Researcher: The target is a DRTGG domain protein from Desulfococcus, possibly just one domain of it: MKISRIQELLEARYLTGEAFQDRSIWSACGGELVAEILKSADKDCVLLTGLTTSEVVRLGIIAEVGCIVFVRGRRVDRGVIDAAAECRLPLLSTSLPLFVACGQLYMDGLRGFAESW

The starting design is an 82-residue minibinder: SREEMRRLLREFRRMGRELNRAREELLEAKRRYSDPGSPESSRAQRERDGARIDALMTAMPEQVKRRRAKREALRERFGIDL

A model of the two together, with the target as the first chain:
């Protein structure tokens, strides 16, 4: 699934990284606990979260996620956006709640990550 | 040159292994930090794990950025997709 499809399905807007809209996303991870995101996120996944802190973006960079979708239309500070842009990590924002956003992607065929061994 | 390509490939792979080890260390430190009922969850151990988590969360994004730059150089200069 391309990031551009995710953007359409979630009626999202790009905070940064629109140039990478053709990047392929292979799985989805929704979460708000840092330890569970680190354990659960996979390379080239979409991370859906209500957290807007710089820690979440650093975590996404560390896990090499494909993009991050911030839910509930939460405001994201410019410094957080700039940090993601430096690492070529697309950030999107949707007004949808977390469960609804995850459900939309699930209904379009996206699934959870494979567990690492 | 072919020799430069091989050097960049070795560096890219080495950095990948280093990042994988750091990610495993970060995950383990987070696990210990989040488990206050463990015999290993003394105050001193929580401080060490907290400091290590902070160090990794600070340093690793730059390491990922540097490795991504090498991936792009390999693609642009030698046509190699990684």
């Amino acid at each position: 699934m391309k990031i551009s499809r995710i953007q359409e399905l979630l009626e999202a807007r790009y905070l940064t990284g629109e140039a990478f809209q053709d990047r392929s996303i292979w799985s989805a991870c929704g979460g708000e606990l840092v330890a569970e995101i680190l354990k659960s996120a996979d390379k080239d996944c979409v991370l859906l979260t209500g957290l807007t802190t710089s820690e979440v973006v650093r975590l996404g960079i560390i896990a090499e996620v494909g993009c991050i979708v911030f839910v509930r239309g939460r405001r994201v500070d410019r410094g957080v956006i700039d940090a993601a842009a430096e690492c070529r990590l697309p950030l999107l924002s949707t007004s949808l709640p977390l469960f609804v956003a995850c459900g939309q992607l699930y209904m379009d065929g996206l699934r959870g990550f494979a567990e690492s061994w | 040159s072919r020799e430069e390509m091989r050097r960049l490939l070795r560096e890219f792979r080495r950095m990948g292994r280093e990042l994988n080890r750091a990610r495993e260390e970060l995950l383990e430190a987070k696990r210990r930090y989040s488990d206050p009922g463990s015999p290993e969850s003394s105050r001193a151990q929580r401080e060490r794990d907290g400091a290590r988590i902070d160090a990794l969360m600070t340093a690793m994004p730059e390491q990922v950025k540097r490795r991504r730059a090498k991936r792009e150089a390999l693609r642009e200069r030698f046509g190699i997709d990684l």

Where do they meet?

Modeller: The binder's first and second helices lie against a mostly helical patch of the target. It includes hydrophobic Val34, Leu38, Leu59, Ile61 and Ile62, along with charged residues such as Lys39, Glu55, Arg58 and, in a loop, Glu64. All structures and binding changes here are computed, not measured in a laboratory.

Researcher: What does arginine in place of Met60, on the binder's second helix, do?

Modeller: Predicted binding is sharply reduced. Met60 rests against the target's Ile62, whereas the variant has no reliable placement. A charged group probably fits poorly beside that hydrocarbon side chain.

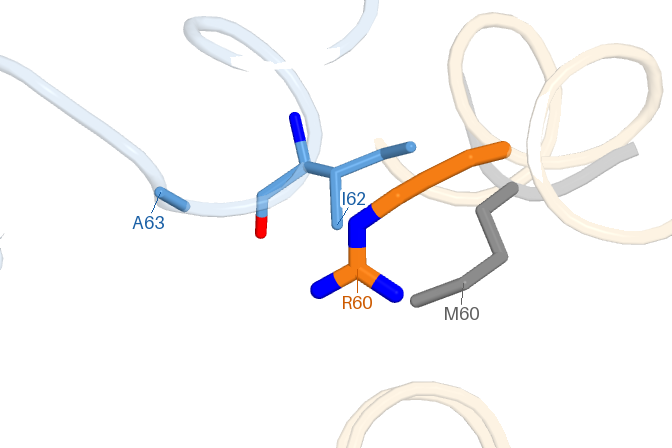
Arginine (orange) in place of Met60 (gray) near target Ile62 and Ala63 (blue), with the variant overlaid on the earlier design's pose. Here and below, any dashes link polar atoms that lie close in one sampled model; the text goes by what most predictions agree on, which may be fewer bonds.

Researcher: And valine in place of Leu26, on the first helix?

Modeller: It is predicted to bind more weakly. Leu26 touches both Leu38 and Ile62 of the target, and with valine the model cannot settle on an arrangement. The shorter side chain may struggle to span the pair.

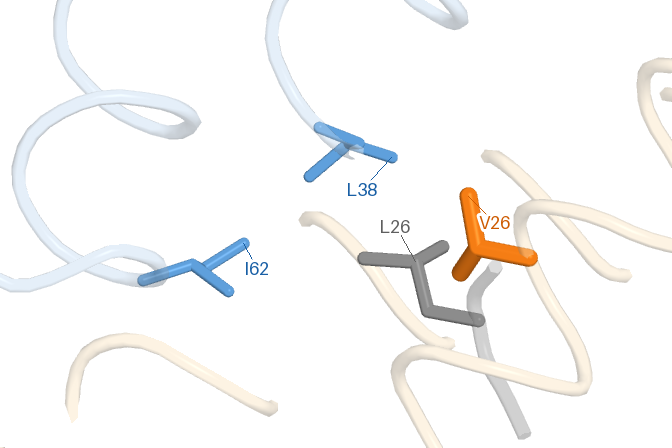
Valine in place of Leu26, with target Leu38 and Ile62.

Researcher: How about arginine in place of Glu28, on the same helix?

Modeller: Predicted binding is essentially unchanged. Neither residue keeps a contact with the target, which may explain why reversing the charge matters little despite small shifts elsewhere. The starting design remains the current lead.

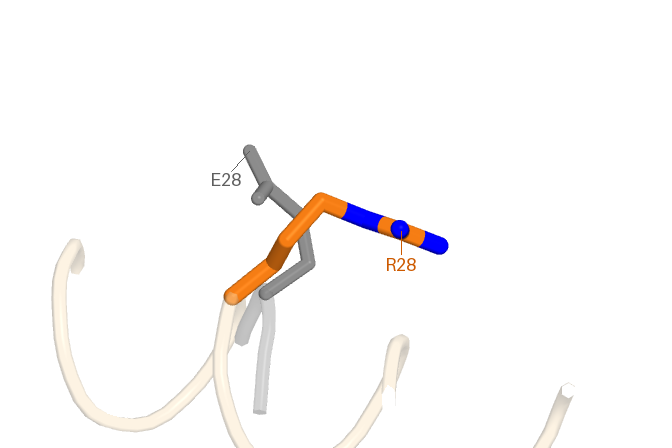
Arginine in place of Glu28, with no target residue near enough to draw.

Researcher: What about methionine in place of Lys65, on the second helix?

Modeller: That variant outperforms the start in silico and becomes the current lead. Lysine forms a salt bridge with the target's Glu86 and leans on its Cys87. Methionine gives up the bridge but keeps Cys87, while the binder's Val64 gains contact with target Glu64. Nonpolar packing seems worth more here than the charge pair.

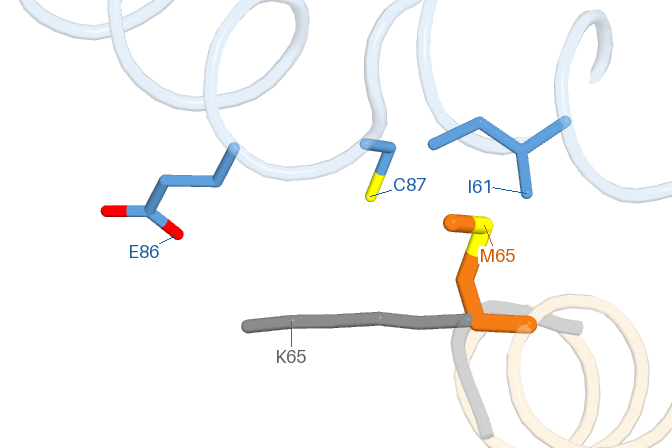
Methionine in place of Lys65, with target Ile61, Glu86 and Cys87.

Researcher: Suppose the first helix has leucine in place of Arg23.

Modeller: The mutation is predicted to be severely damaging. Arg23 donates a hydrogen bond to the backbone of target Ile62 and pairs with target Glu64. Leucine can do neither, a likely reason the complex can no longer be modelled with confidence.

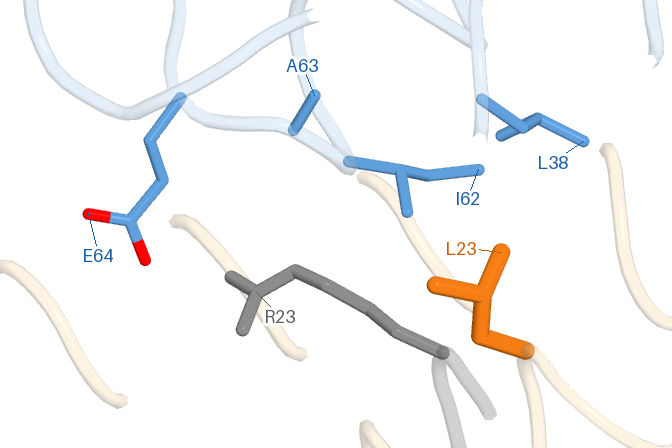
Leucine in place of Arg23, with target Leu38, Ile62, Ala63 and Glu64.

Researcher: And leucine in place of Arg31, farther along that helix?

Modeller: Predicted binding is improved, so this variant is now the current lead. Arginine has no lasting partner, while leucine just grazes the target's Ala35. So light a touch hardly explains the gain; removing a positive charge near target Lys39 may contribute.

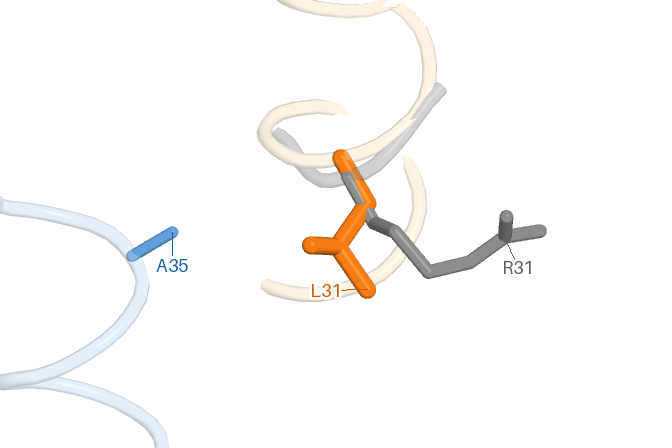
Leucine in place of Arg31, with target Ala35.

Researcher: What happens with leucine in place of the binder's Val64?

Modeller: It underperforms badly in silico. Valine, on the second helix, sits against the target's Glu64, and the leucine variant finds no dependable binding position. There may be no room for a longer side chain.

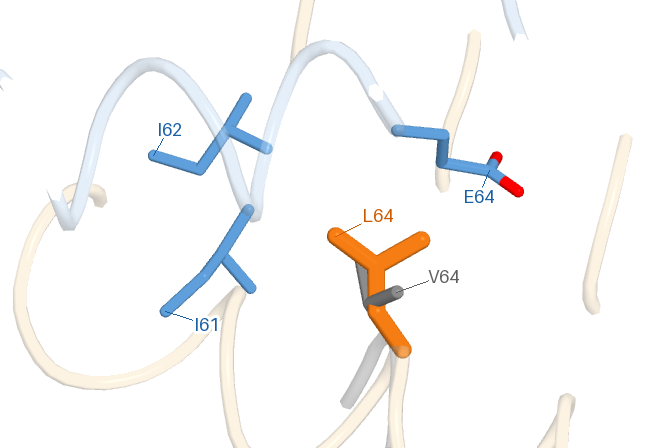
Leucine in place of binder Val64, with target Ile61, Ile62 and Glu64.

Researcher: How does tyrosine in place of Met57, also on the second helix, fare?

Modeller: Weaker binding is predicted. Methionine lies across the target's Glu55, Arg58, Leu59 and Ile62. Tyrosine adds a hydrogen bond to Glu55 but loses Leu59, and the binder's Pro61 parts from target Arg58. The rigid ring apparently follows this surface less well than a flexible chain.

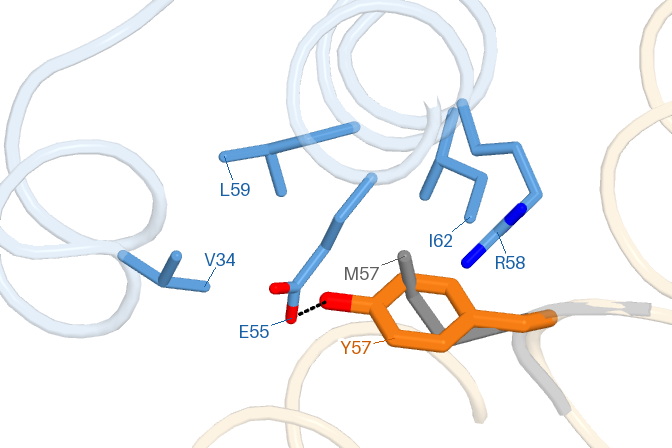
Tyrosine in place of Met57, with target Val34, Glu55, Arg58, Leu59 and Ile62.

Researcher: What about serine in place of Met60?

Modeller: Predicted binding is reduced. Serine still touches target Ile62, but the binder's Arg23 leaves Ile62 and Glu64 to hydrogen-bond with the target backbone at Leu38 and Ala41. Taken with the arginine variant, this suggests position 60 needs nonpolar bulk, perhaps partly to keep Arg23 in place.

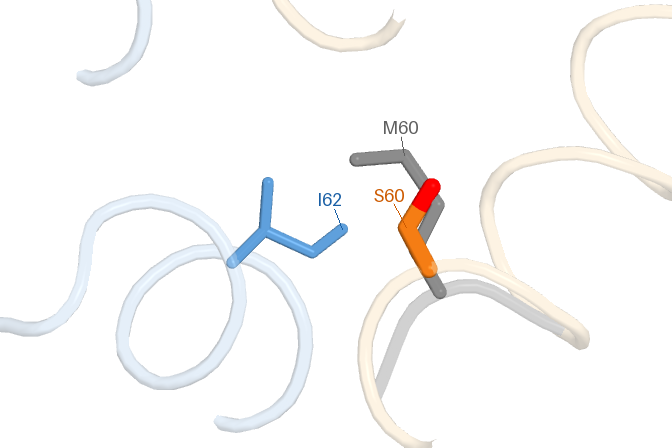
Serine in place of Met60, with target Ile62.

Researcher: And isoleucine in place of Arg23?

Modeller: It is predicted to bind far more weakly. Isoleucine keeps arginine's contact with target Ile62, but the hydrogen bond and salt bridge disappear, and the binder's Leu26 loses touch with Ile62. Hydrophobic contact alone seems a poor substitute.

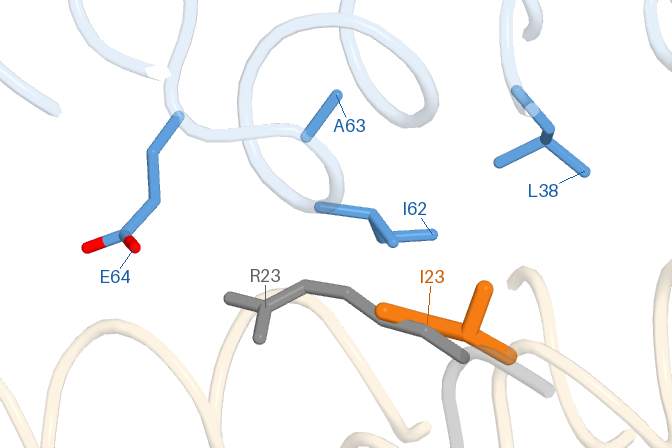
Isoleucine in place of Arg23, with target Leu38, Ile62, Ala63 and Glu64.

Researcher: What does alanine in place of Leu26 give?

Modeller: A large drop in predicted binding. Where leucine meets target Leu38 and Ile62, alanine only brushes Leu38. Neighbours shift too: the binder's Leu27 loses Leu38, and its Lys30 and Met57 lose target Glu55. Alanine fares worse than valine, consistent with a space that needs filling.

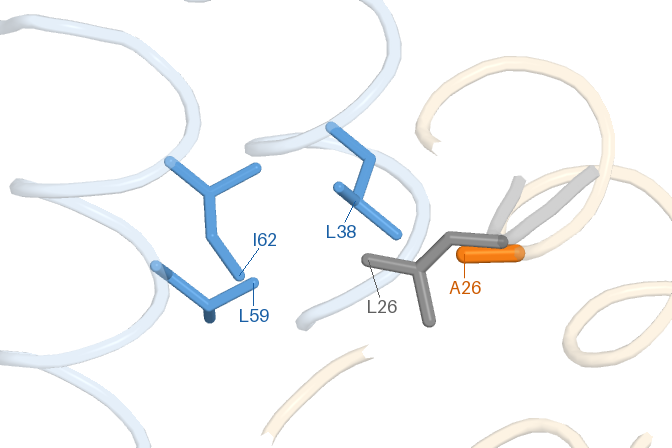
Alanine in place of Leu26, with target Leu38, Leu59 and Ile62.

Researcher: How about alanine in place of Arg23?

Modeller: This variant is far inferior to the current lead in silico. A methyl group cannot reproduce arginine's bonds to target Ile62 and Glu64, and the binder's placement becomes uncertain. Small and bulky replacements suffer alike, which points to the missing polar tip as the cause.

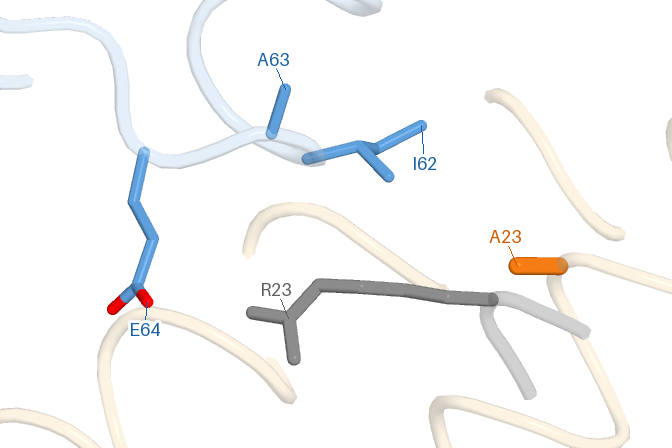
Alanine in place of Arg23, with target Ile62, Ala63 and Glu64.

Researcher: What about phenylalanine in place of Leu27, on the first helix?

Modeller: It is predicted to be tolerated, with no clear gain, and is not kept. The ring retains leucine's contacts with target Leu38 and Lys39 and also reaches Ala35, but the extra contact appears to add little.

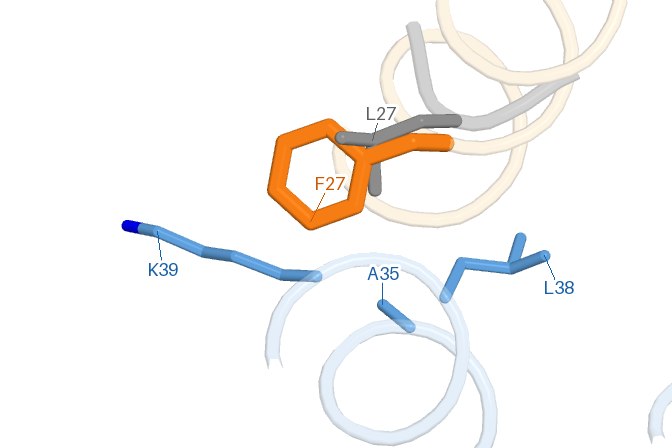
Phenylalanine in place of Leu27, with target Ala35, Leu38 and Lys39.

Researcher: And lysine in place of Leu27?

Modeller: Predicted binding stays about the same, so leucine remains. Lysine loses target Lys39 but still meets Leu38, presumably through its hydrocarbon stem. This position seems open enough to accept quite different long side chains.

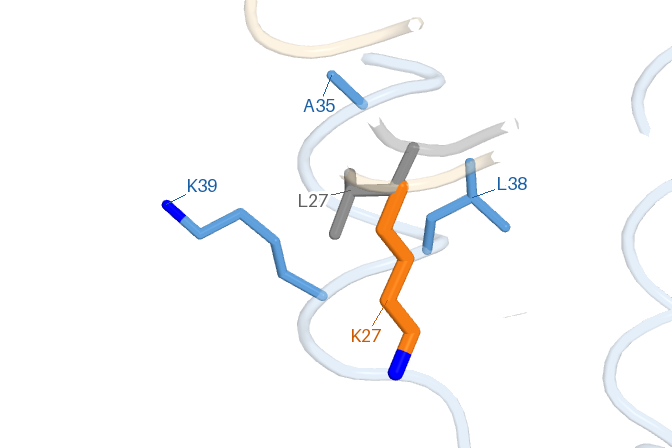
Lysine in place of Leu27, with target Ala35, Leu38 and Lys39.

Researcher: What does serine in place of Lys30, a turn along the helix, do?

Modeller: It is predicted to bind more tightly and takes over as the current lead. Lysine touches target Val34 and forms a salt bridge with Glu55. Serine drops the bridge and sits against both Val34 and Ala35, while the binder's Met57 loses target Arg58 and Ile62. The contacts do not clearly explain the gain, though a small residue may let the helices nestle together.

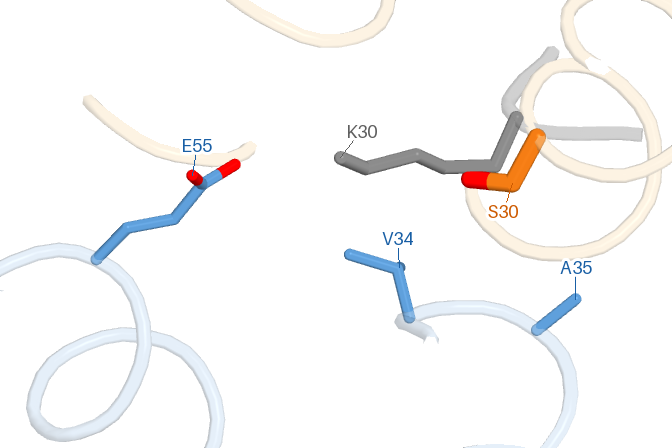
Serine in place of Lys30, with target Val34, Ala35 and Glu55.

Researcher: And aspartate in place of Glu76, on the second helix?

Modeller: There is no appreciable change in predicted binding, and glutamate stays. Neither acid holds a contact with the target. The binder's Arg71 gains a salt bridge with target Glu64, without evident benefit.

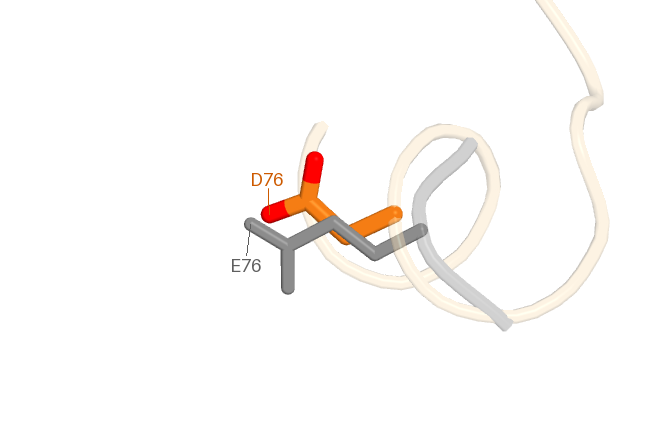
Aspartate in place of Glu76, with no target residue near enough to draw.

Researcher: Which design comes out best overall?

Modeller: The one with methionine in place of Lys65, leucine in place of Arg31 and serine in place of Lys30. It is predicted to bind far more tightly than the start, with a confidently modelled interface.

Its sequence is: SREEMRRLLREFRRMGRELNRAREELLEASLRYSDPGSPESSRAQRERDGARIDALMTAMPEQVMRRRAKREALRERFGIDL

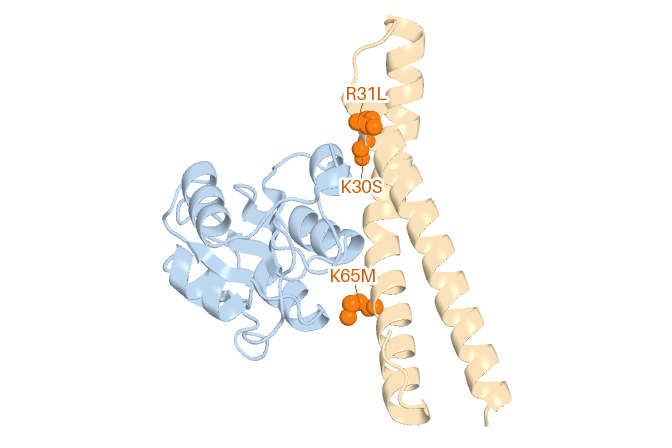
The final complex, with the target pale blue, the binder pale orange and the side chains that differ from the start as orange spheres.

Researcher: So what does this target want from a binder?

Modeller: The predictions favor hydrophobic cover around the target's Ile62, with binder Leu26 spanning to Leu38, Met60 and Pro61 alongside, and flexible Met57 over Leu59. Next to these, they favor Arg23 bonding to the target's Ile62 backbone and Glu64. Toward the edges, they prefer compact valine at binder position 64, small serine at 30 against target Val34 and Ala35, and nonpolar residues at 31 and 65, facing target Ala35 and Cys87. Binder positions 27, 28 and 76 look permissive.

They argue against replacing Arg23, shrinking Leu26, making position 60 polar, enlarging Val64 or putting tyrosine at 57. A salt bridge need not be kept for its own sake: predicted binding improves when those of Lys30 and Lys65 are given up.